# Redesigning a minibinder against a HigA-family antidote protein

The target is an addiction module antidote protein of the HigA family from *Acetobacter orientalis*; proteins of this family typically neutralise a partner toxin. The sequence used here may be one domain of it.

Target sequence: MLSNPRPTSTLTRHHHNPTHPGTLLREDVLPAYGATEANVAAQLGIKAQTLAGILAARQPVTPAIAARLGILFGNGPALWLGLQAQYDRVQYTQATD

The binder is an 85-residue minibinder.

Starting design: SLLEEVLEEIKEIIEELKEKGYDEIKPLGRPLSSPKLVLFAFQAARKDGPPDDPDRYVMVHLLAKPGELYIPAFKSNGEDVVLPQ

Computed backbone of the complex, before any changes:
């Protein structure tokens, strides 16, 4: 062996089920951007109560909200929709057991 | 940078998916990227499967924070795909 490939990443992989997209917003995205709930609700054009429900994982990210999140954060709607869809599938499976 | 680390990890994940027969890679939007957070999603597909086969597509939703990468991956029927480390 001439040499082993060196790991090029310092990241530790985790294979958790994804969280509700609202939990991702509350715990990771909003803190990373230093954003407040009030400012985000205003930028999304939704009521603060609606955003609070999403951040608490009590209300879904709808396709309309996913589109607005995609515009706000520049990444498009697909990630937000995909996380919500997977959360719904896991919750449905657990509820039918 | 965190984004550069994630891009290197994505290359490895794509190689792992290609080993499983998923050689068509399609990004699902642009990354959300900051110094402390990267979010990215992509689809990996098998060309040789029927279009309604639940094994045809794998969706990967990357979340990276300093030192950590979450890579939940799922088939279209919701079944988990565990990528080797």
């Amino acid at each position: 062996m001439l040499s082993n490939p060196r790991p090029t990443s310092t990241l530790t992989r985790h294979h958790h089920n994804p969280t509700h997209p609202g939990t991702l917003l509350r715990e990771d995205v909003l803190p990373a951007y230093g954003a407040t709930e009030a400012n985000v609700a205003a930028q999304l054009g939704i009521k603060a109560q609606t955003l609070a429900g999403i951040l608490a994982a009590r209300q879904p990210v709808t396709p309309a909200i996913a589109a607005r999140l995609g515009i706000l954060f520049g990444n498009g709607p697909a990630l937000w929709l995909g996380l919500q869809a997977q959360y719904d599938r896991v919750q449905y499976t657990q509820a039918t057991d | 940078s965190l984004l550069e680390e994630v891009l290197e990890e994505i290359k490895e994940i794509i190689e792992e998916l290609k080993e499983k027969g998923y050689d068509e890679i399609k990004p699902l939007g642009r990354p959300l990227s900051s110094p402390k957070l990267v979010l990215f999603a992509f689809q990996a597909a098998r060309k040789d499967g029927p279009p309604d086969d639940p094994d045809r597509y794998v969706m990967v939703h990357l979340l990276a924070k300093p030192g950590e990468l979450y890579i939940p991956a799922f088939k279209s029927n919701g079944e988990d795909v565990v990528l080797p480390q």

Every structure and every effect described here is computed; nothing has been measured in binding experiments.

The site on the target has three parts. One is a strand, T12 to H16, rich in histidine and carrying the positive charge of R13. Another is a helical surface that includes L24, D28, V29, A32 and Y33. The third is a greasy patch around A78, L79, W80, G82 and L83. In the starting design, the binder's helix 1 points E9, E12 and E16 at target R13. Binder strand 5 pairs with the target strand through L69 and I71, while binder L37, L39 and A41 cover the helices. Each design below changes the working design, meaning the best one so far.

**Design 1.** The substitutions are F40->D, Y70->P and I71->K. Relative to the working design, they are predicted to weaken the association with the target greatly, so none is kept. Before, binder Y70 packs on target H14 and H16, and I71 packs on R13 and H15 while pairing with H14. Afterwards the model has no reliable placement for the binder, so no new contacts can be read. One likely factor is that I71->K sets a positive charge near target R13.

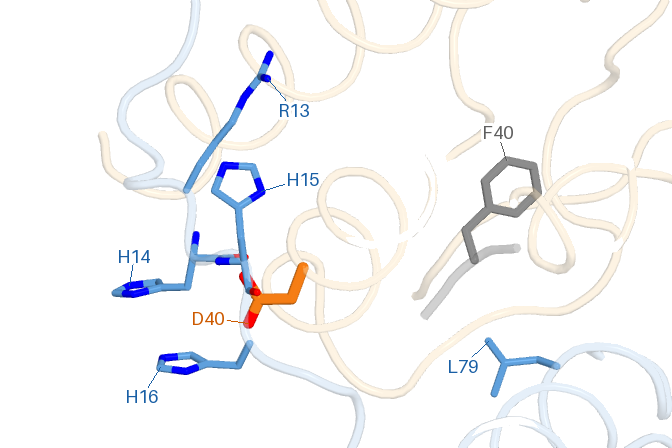
Close-up of F40->D laid onto the earlier pose, with the old side chain gray, the new one orange, and target residues R13, H14, H15, H16 and L79 blue. In every panel, a dashed line is a polar contact in that particular model; only those that persist from model to model count as bonds in the text.

**Design 2.** The substitutions are K20->M, in helix 1, and M59->F, in strand 4. There is reason to expect that together they make binding to the target stronger, and both are carried forward. Neither position has a steady target contact before or after. Some contacts even disappear elsewhere, including L32 on target W80 and I71 on H15. The contacts therefore do not explain the predicted gain.

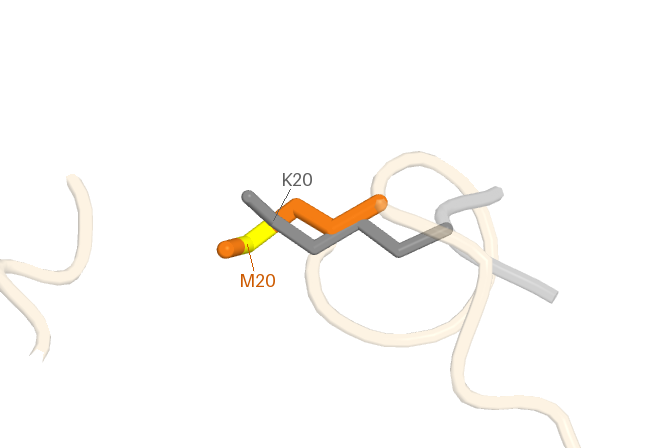
Close-up of K20->M, with no target residue near enough to be drawn.

**Design 3.** The substitutions are E68->I, P72->A and F74->V, all in strand 5. Under this variant, interaction with the target is predicted to be strongly disfavoured, and the working design stands. The binder settles in a different pose: I68 loses E68's packing on target H14, A72 moves onto A78 and L79, and V74 gives up F74's packing on Q86. The smaller side chains at 72 and 74 may anchor this strand less well, though the three changes cannot be separated.

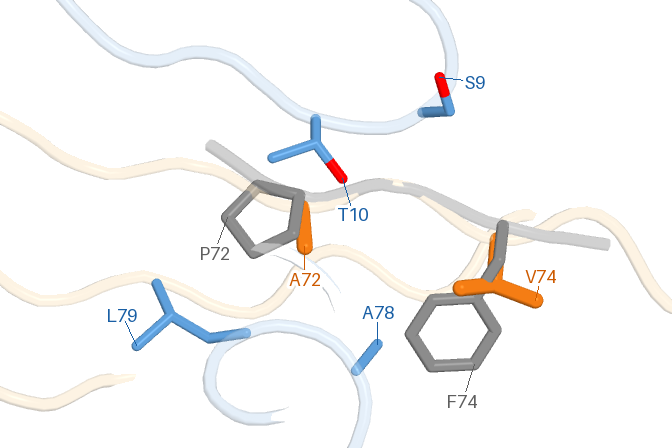
Close-up of P72->A and F74->V, with the old binder laid onto the new pose and target residues S9, T10, A78 and L79 shown.

**Design 4.** The substitutions are I10->V, F59->K and E68->T. Computed against the working design, the outcome is negative for binding, and nothing is carried forward. Positions 10 and 59 have no steady target contact in either version. At 68, packing on target H14 gives way to slight touches on L11, T12 and H14. Threonine's smaller side chain probably covers the histidine less well, but F59->K could also contribute.

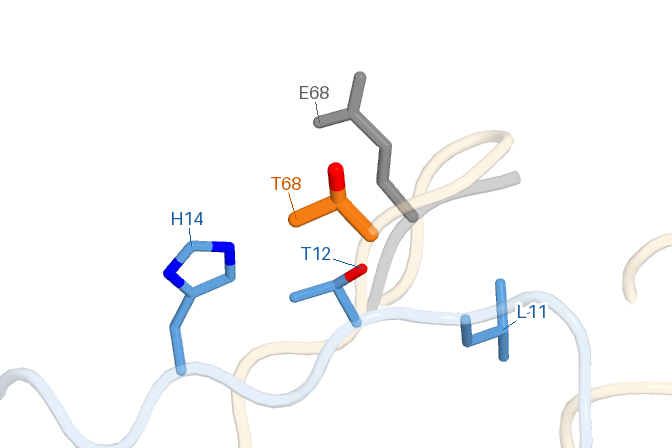
Close-up of E68->T beside target residues L11, T12 and H14.

**Design 5.** The substitutions are E16->N and H61->L. Relative to the working design, they are predicted to weaken the association with the target, and neither is kept. L61 still packs on target G82 and L83, as H61 did. N16, however, loses E16's salt bridge with R13. Asparagine is shorter and uncharged, which plausibly accounts for that loss, although a backbone pairing between R30 and target N75 goes too.

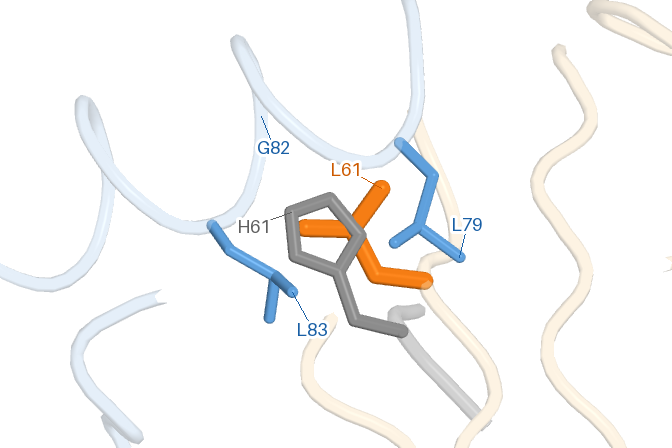
Close-up of H61->L beside target residues L79, G82 and L83.

**Design 6.** The substitutions are A41->L, E68->Y and P84->E. There is reason to expect that they make binding to the target weaker, so the working design is unchanged. L41 spreads from target L79 onto A78, and Y68 packs on H14 and hydrogen-bonds to H16. Against these gains, position 84 loses its backbone hydrogen bond to R13, and E16 loses its salt bridge with the same residue. The added bulk may disturb the fit elsewhere.

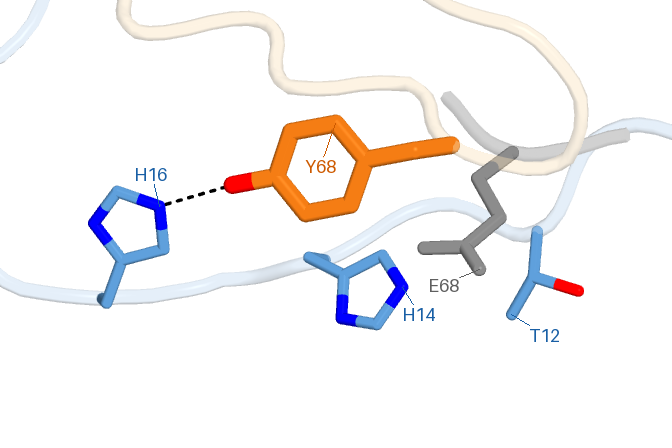
Close-up of E68->Y beside target residues T12, H14 and H16.

**Design 7.** The substitutions are D48->E, E68->I and P72->D. Under this variant, interaction with the target is predicted to be favoured, and all three are carried forward. Position 48 touches nothing on the target. I68 packs on H14, as E68 did, and D72 packs on H16, where P72 made only glancing contact. I71 also gains backbone pairing with H16. A closer fit of strand 5 along the histidines may help, but no single substitution can claim the gain.

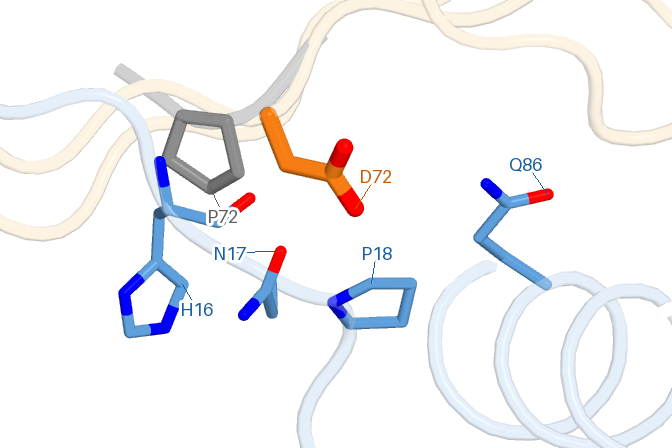
Close-up of P72->D beside target residues H16, N17, P18 and Q86.

**Design 8.** The substitutions are E16->Q, Y70->N and D72->W. Computed against the working design, the outcome is positive for binding, and all three are carried forward. Q16 replaces a salt bridge to target R13 with a hydrogen bond. N70 gives up packing on H14 but hydrogen-bonds to H16. W72 reaches furthest, packing on H16, P18, T19 and L24 and hydrogen-bonding to the backbone of N17. Its large aromatic surface probably suits this mixed pocket, though the three changes arrive together.

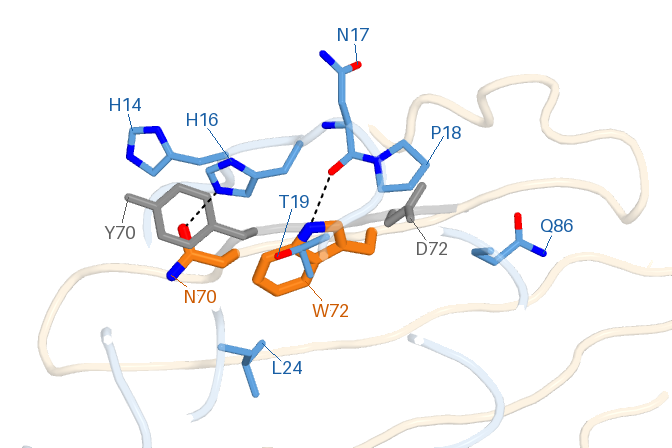
Close-up of D72->W and Y70->N beside target residues H14, H16, N17, P18, T19, L24 and Q86.

**Design 9.** The substitutions are Q16->E, G67->E and W72->Y. Relative to the working design, they are predicted to weaken the association with the target greatly, and none is kept. E16 regains the salt bridge with target R13, and E67 keeps its backbone pairing with T12. Y72 still packs on H16 and T19 but loses P18, L24 and the hydrogen bond to N17. Tyrosine's smaller ring system may simply cover less, and the regained salt bridge does not make up for the combined cost.

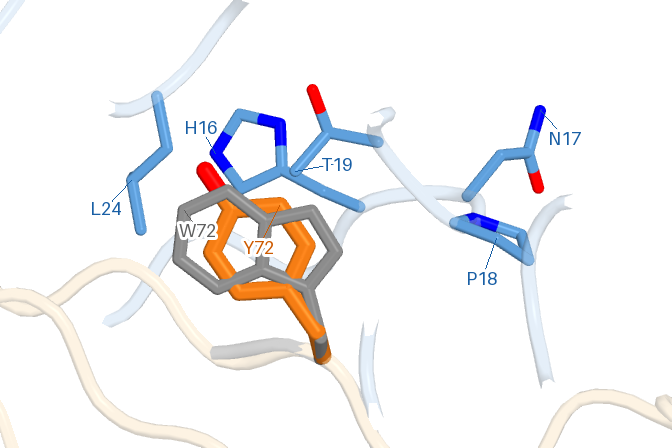
Close-up of W72->Y beside target residues H16, N17, P18, T19 and L24.

**Design 10.** The substitutions are L37->I, P66->K and N70->Y. There is reason to expect that they make binding to the target much weaker, so the working design stands. I37 packs on V29 and A32 just as L37 did, and K66 finds no steady contact. Y70 packs on H14 and H16 but loses N70's hydrogen bond to H16. That lost polar contact may matter, as may the vanished salt bridge between E12 and R13.

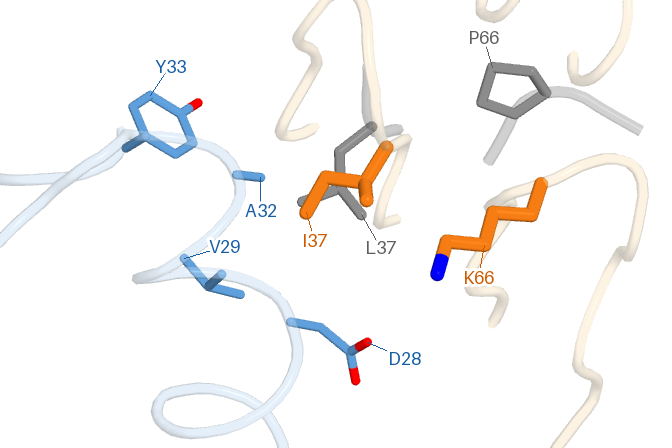
Close-up of L37->I and P66->K beside target residues D28, V29, A32 and Y33.

**Design 11.** The substitutions are E5->R and S33->T. Under this variant, interaction with the target is predicted to be strongly disfavoured, and neither is kept. T33 brushes target Y33 much as S33 did. R5 packs on T10 and L11 but lacks E5's hydrogen bond to T10. Reversing the charge also puts a positive side chain on the helix that faces R13, a plausible source of repulsion.

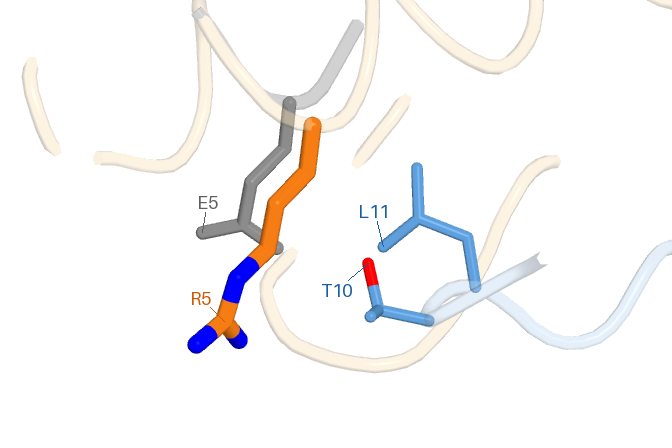
Close-up of E5->R beside target residues T10 and L11.

**Design 12.** The substitutions are E5->D, F59->M and I68->P. Computed against the working design, the outcome is negative for binding, and nothing is carried forward. D5 still packs on target L11 but loses the hydrogen bond to T10, probably because its side chain is shorter. M59 drops a faint touch on Q86, and P68 keeps only slight contact with T12 and H14. E12 also loses its salt bridge with R13.

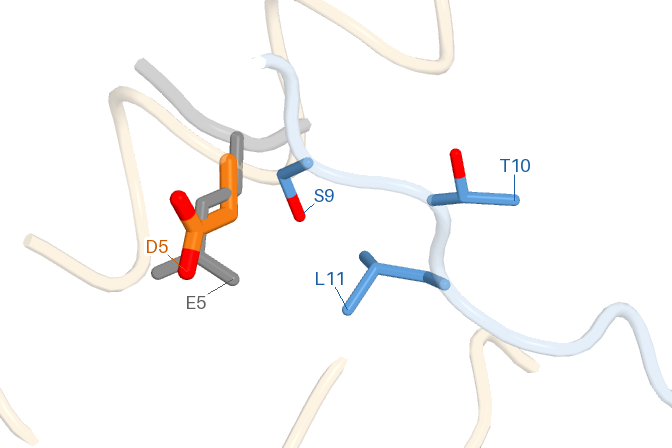
Close-up of E5->D beside target residues S9, T10 and L11.

**Design 13.** The substitutions are L7->K, G67->V and W72->P. Relative to the working design, they are predicted to weaken the association with the target greatly, and none is kept. Position 7 has no steady contact either way. V67 loses the backbone pairing with T12, and P72 loses every contact W72 made. The binder also shifts, costing E5 and E9 their hydrogen bonds to T10 and S9. Proline's small ring cannot replace tryptophan's broad surface.

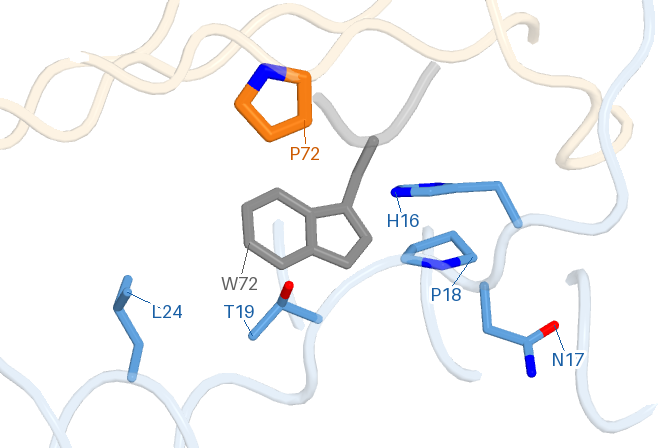
Close-up of W72->P beside target residues H16, N17, P18, T19 and L24.

**Design 14.** The substitutions are K36->M, W72->L and P84->D. There is reason to expect that they make binding to the target weaker, so the working design is unchanged. L72 packs only on target P18, M36 loses a faint touch on A32, and D84 loses the backbone hydrogen bond to R13. Leucine is greasy but smaller than tryptophan and cannot hydrogen-bond through its side chain, which fits the thinner contact.

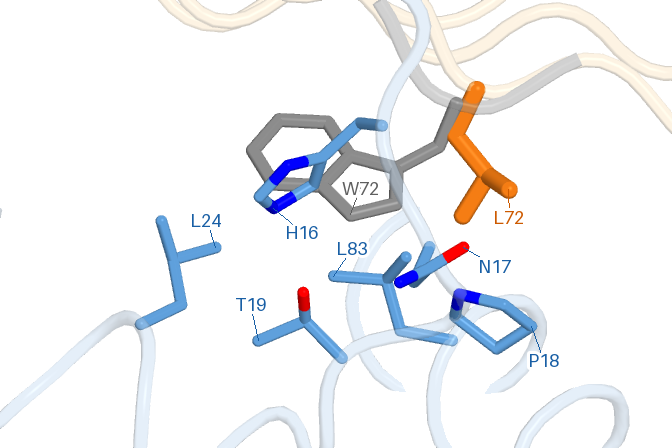
Close-up of W72->L beside target residues H16, N17, P18, T19, L24 and L83.

**Design 15.** The substitutions are Q16->R and R30->A. Under this variant, interaction with the target is predicted to be strongly disfavoured, and neither is kept. R16 loses Q16's hydrogen bond to target R13, as expected when two positive charges face each other. A30 loses the backbone pairing with N75, leaving slight touches on G74 and N75.

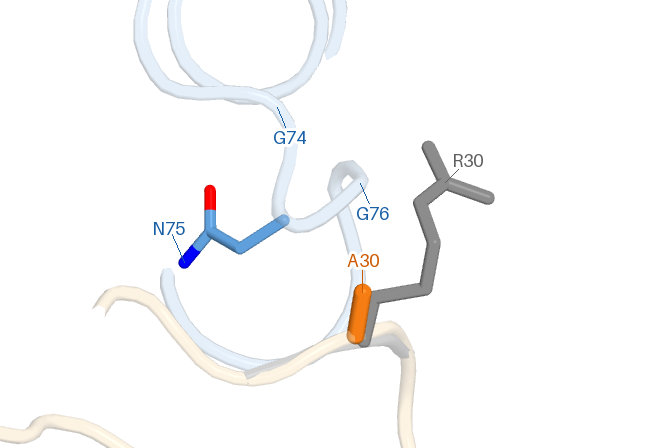
Close-up of R30->A beside target residues G74, N75 and G76.

**Design 16.** The substitutions are E9->Q and G29->L. Computed against the working design, the outcome is strongly negative for binding, and the working design stands. Q9 makes more hydrogen bonds than E9, to S9, R13 and the backbone of L11, but it is neutral and loses the salt bridge with R13. L29 packs on L79, while L39 loses W80 and A41 loses L79. The lost charge and the crowding near L79 are both plausible causes.

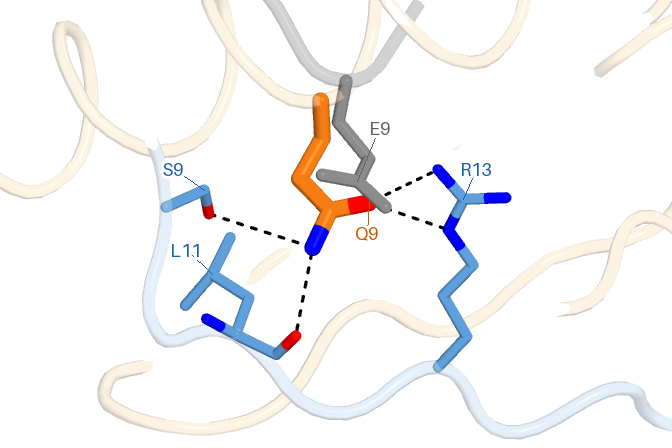
Close-up of E9->Q beside target residues S9, L11 and R13.

**Design 17.** The substitutions are G29->Y, L39->Y and G67->I. Relative to the working design, they are predicted to weaken the association with the target greatly, and none is kept. Y29 packs on A78, L79 and G82, and I67 keeps its backbone pairing with T12. Y39 still packs on L24 and L79 but loses W80, while A41 loses L79 and L32 loses F73. The added aromatic bulk may push neighbouring side chains out of place.

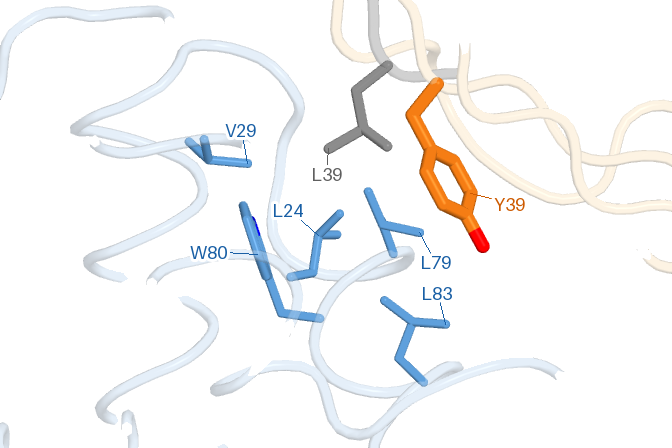
Close-up of L39->Y beside target residues L24, V29, L79, W80 and L83.

The overall best is Design 8, predicted to be far better than the starting design. It carries E16->Q, K20->M, D48->E, M59->F, E68->I, Y70->N and P72->W.

Final design: SLLEEVLEEIKEIIEQLKEMGYDEIKPLGRPLSSPKLVLFAFQAARKEGPPDDPDRYVFVHLLAKPGILNIWAFKSNGEDVVLPQ

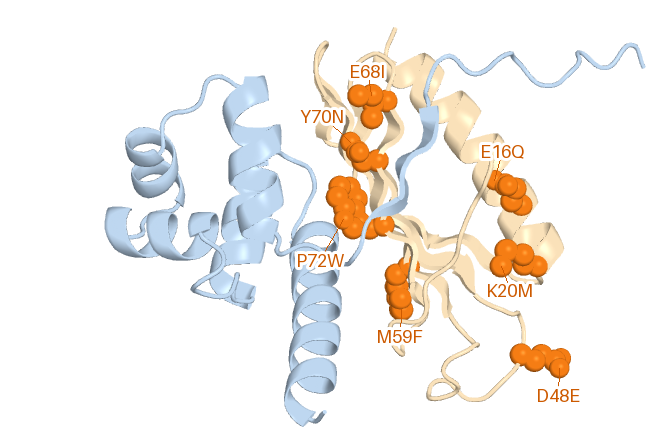
The whole final complex, with the target pale blue, the binder pale orange and the side chains that differ from the start shown as orange spheres.

**What this target wants from a binder**

The predictions favor a strand laid along target T12 to H16, with L69 and I71 pairing through their backbones. At position 72 they favor tryptophan, which spans H16, P18, T19 and L24; tyrosine, leucine and proline there all appear in weaker designs, though always with other changes. Asparagine at 70 pairs well with H16 in the best model.

Around target R13, the predictions favor acidic side chains at 9 and 12 and a glutamine or glutamate at 16. The choice between those two at 16 is unsettled, but arginine there is best avoided. Glutamate at 5 keeps a hydrogen bond to T10 that aspartate and arginine both lose.

On the helical side, leucines at 32, 37 and 39 and the small A41 fit the greasy surface, and K65 answers the negative charge of D28. Bulky side chains at 29 and changes at glycine 67 occur only in weaker designs, so leaving both alone is the cautious choice. The gains linked to positions 20, 48 and 59 have no clear basis in the contacts. Because substitutions were nearly always tested together, these are leanings rather than rules.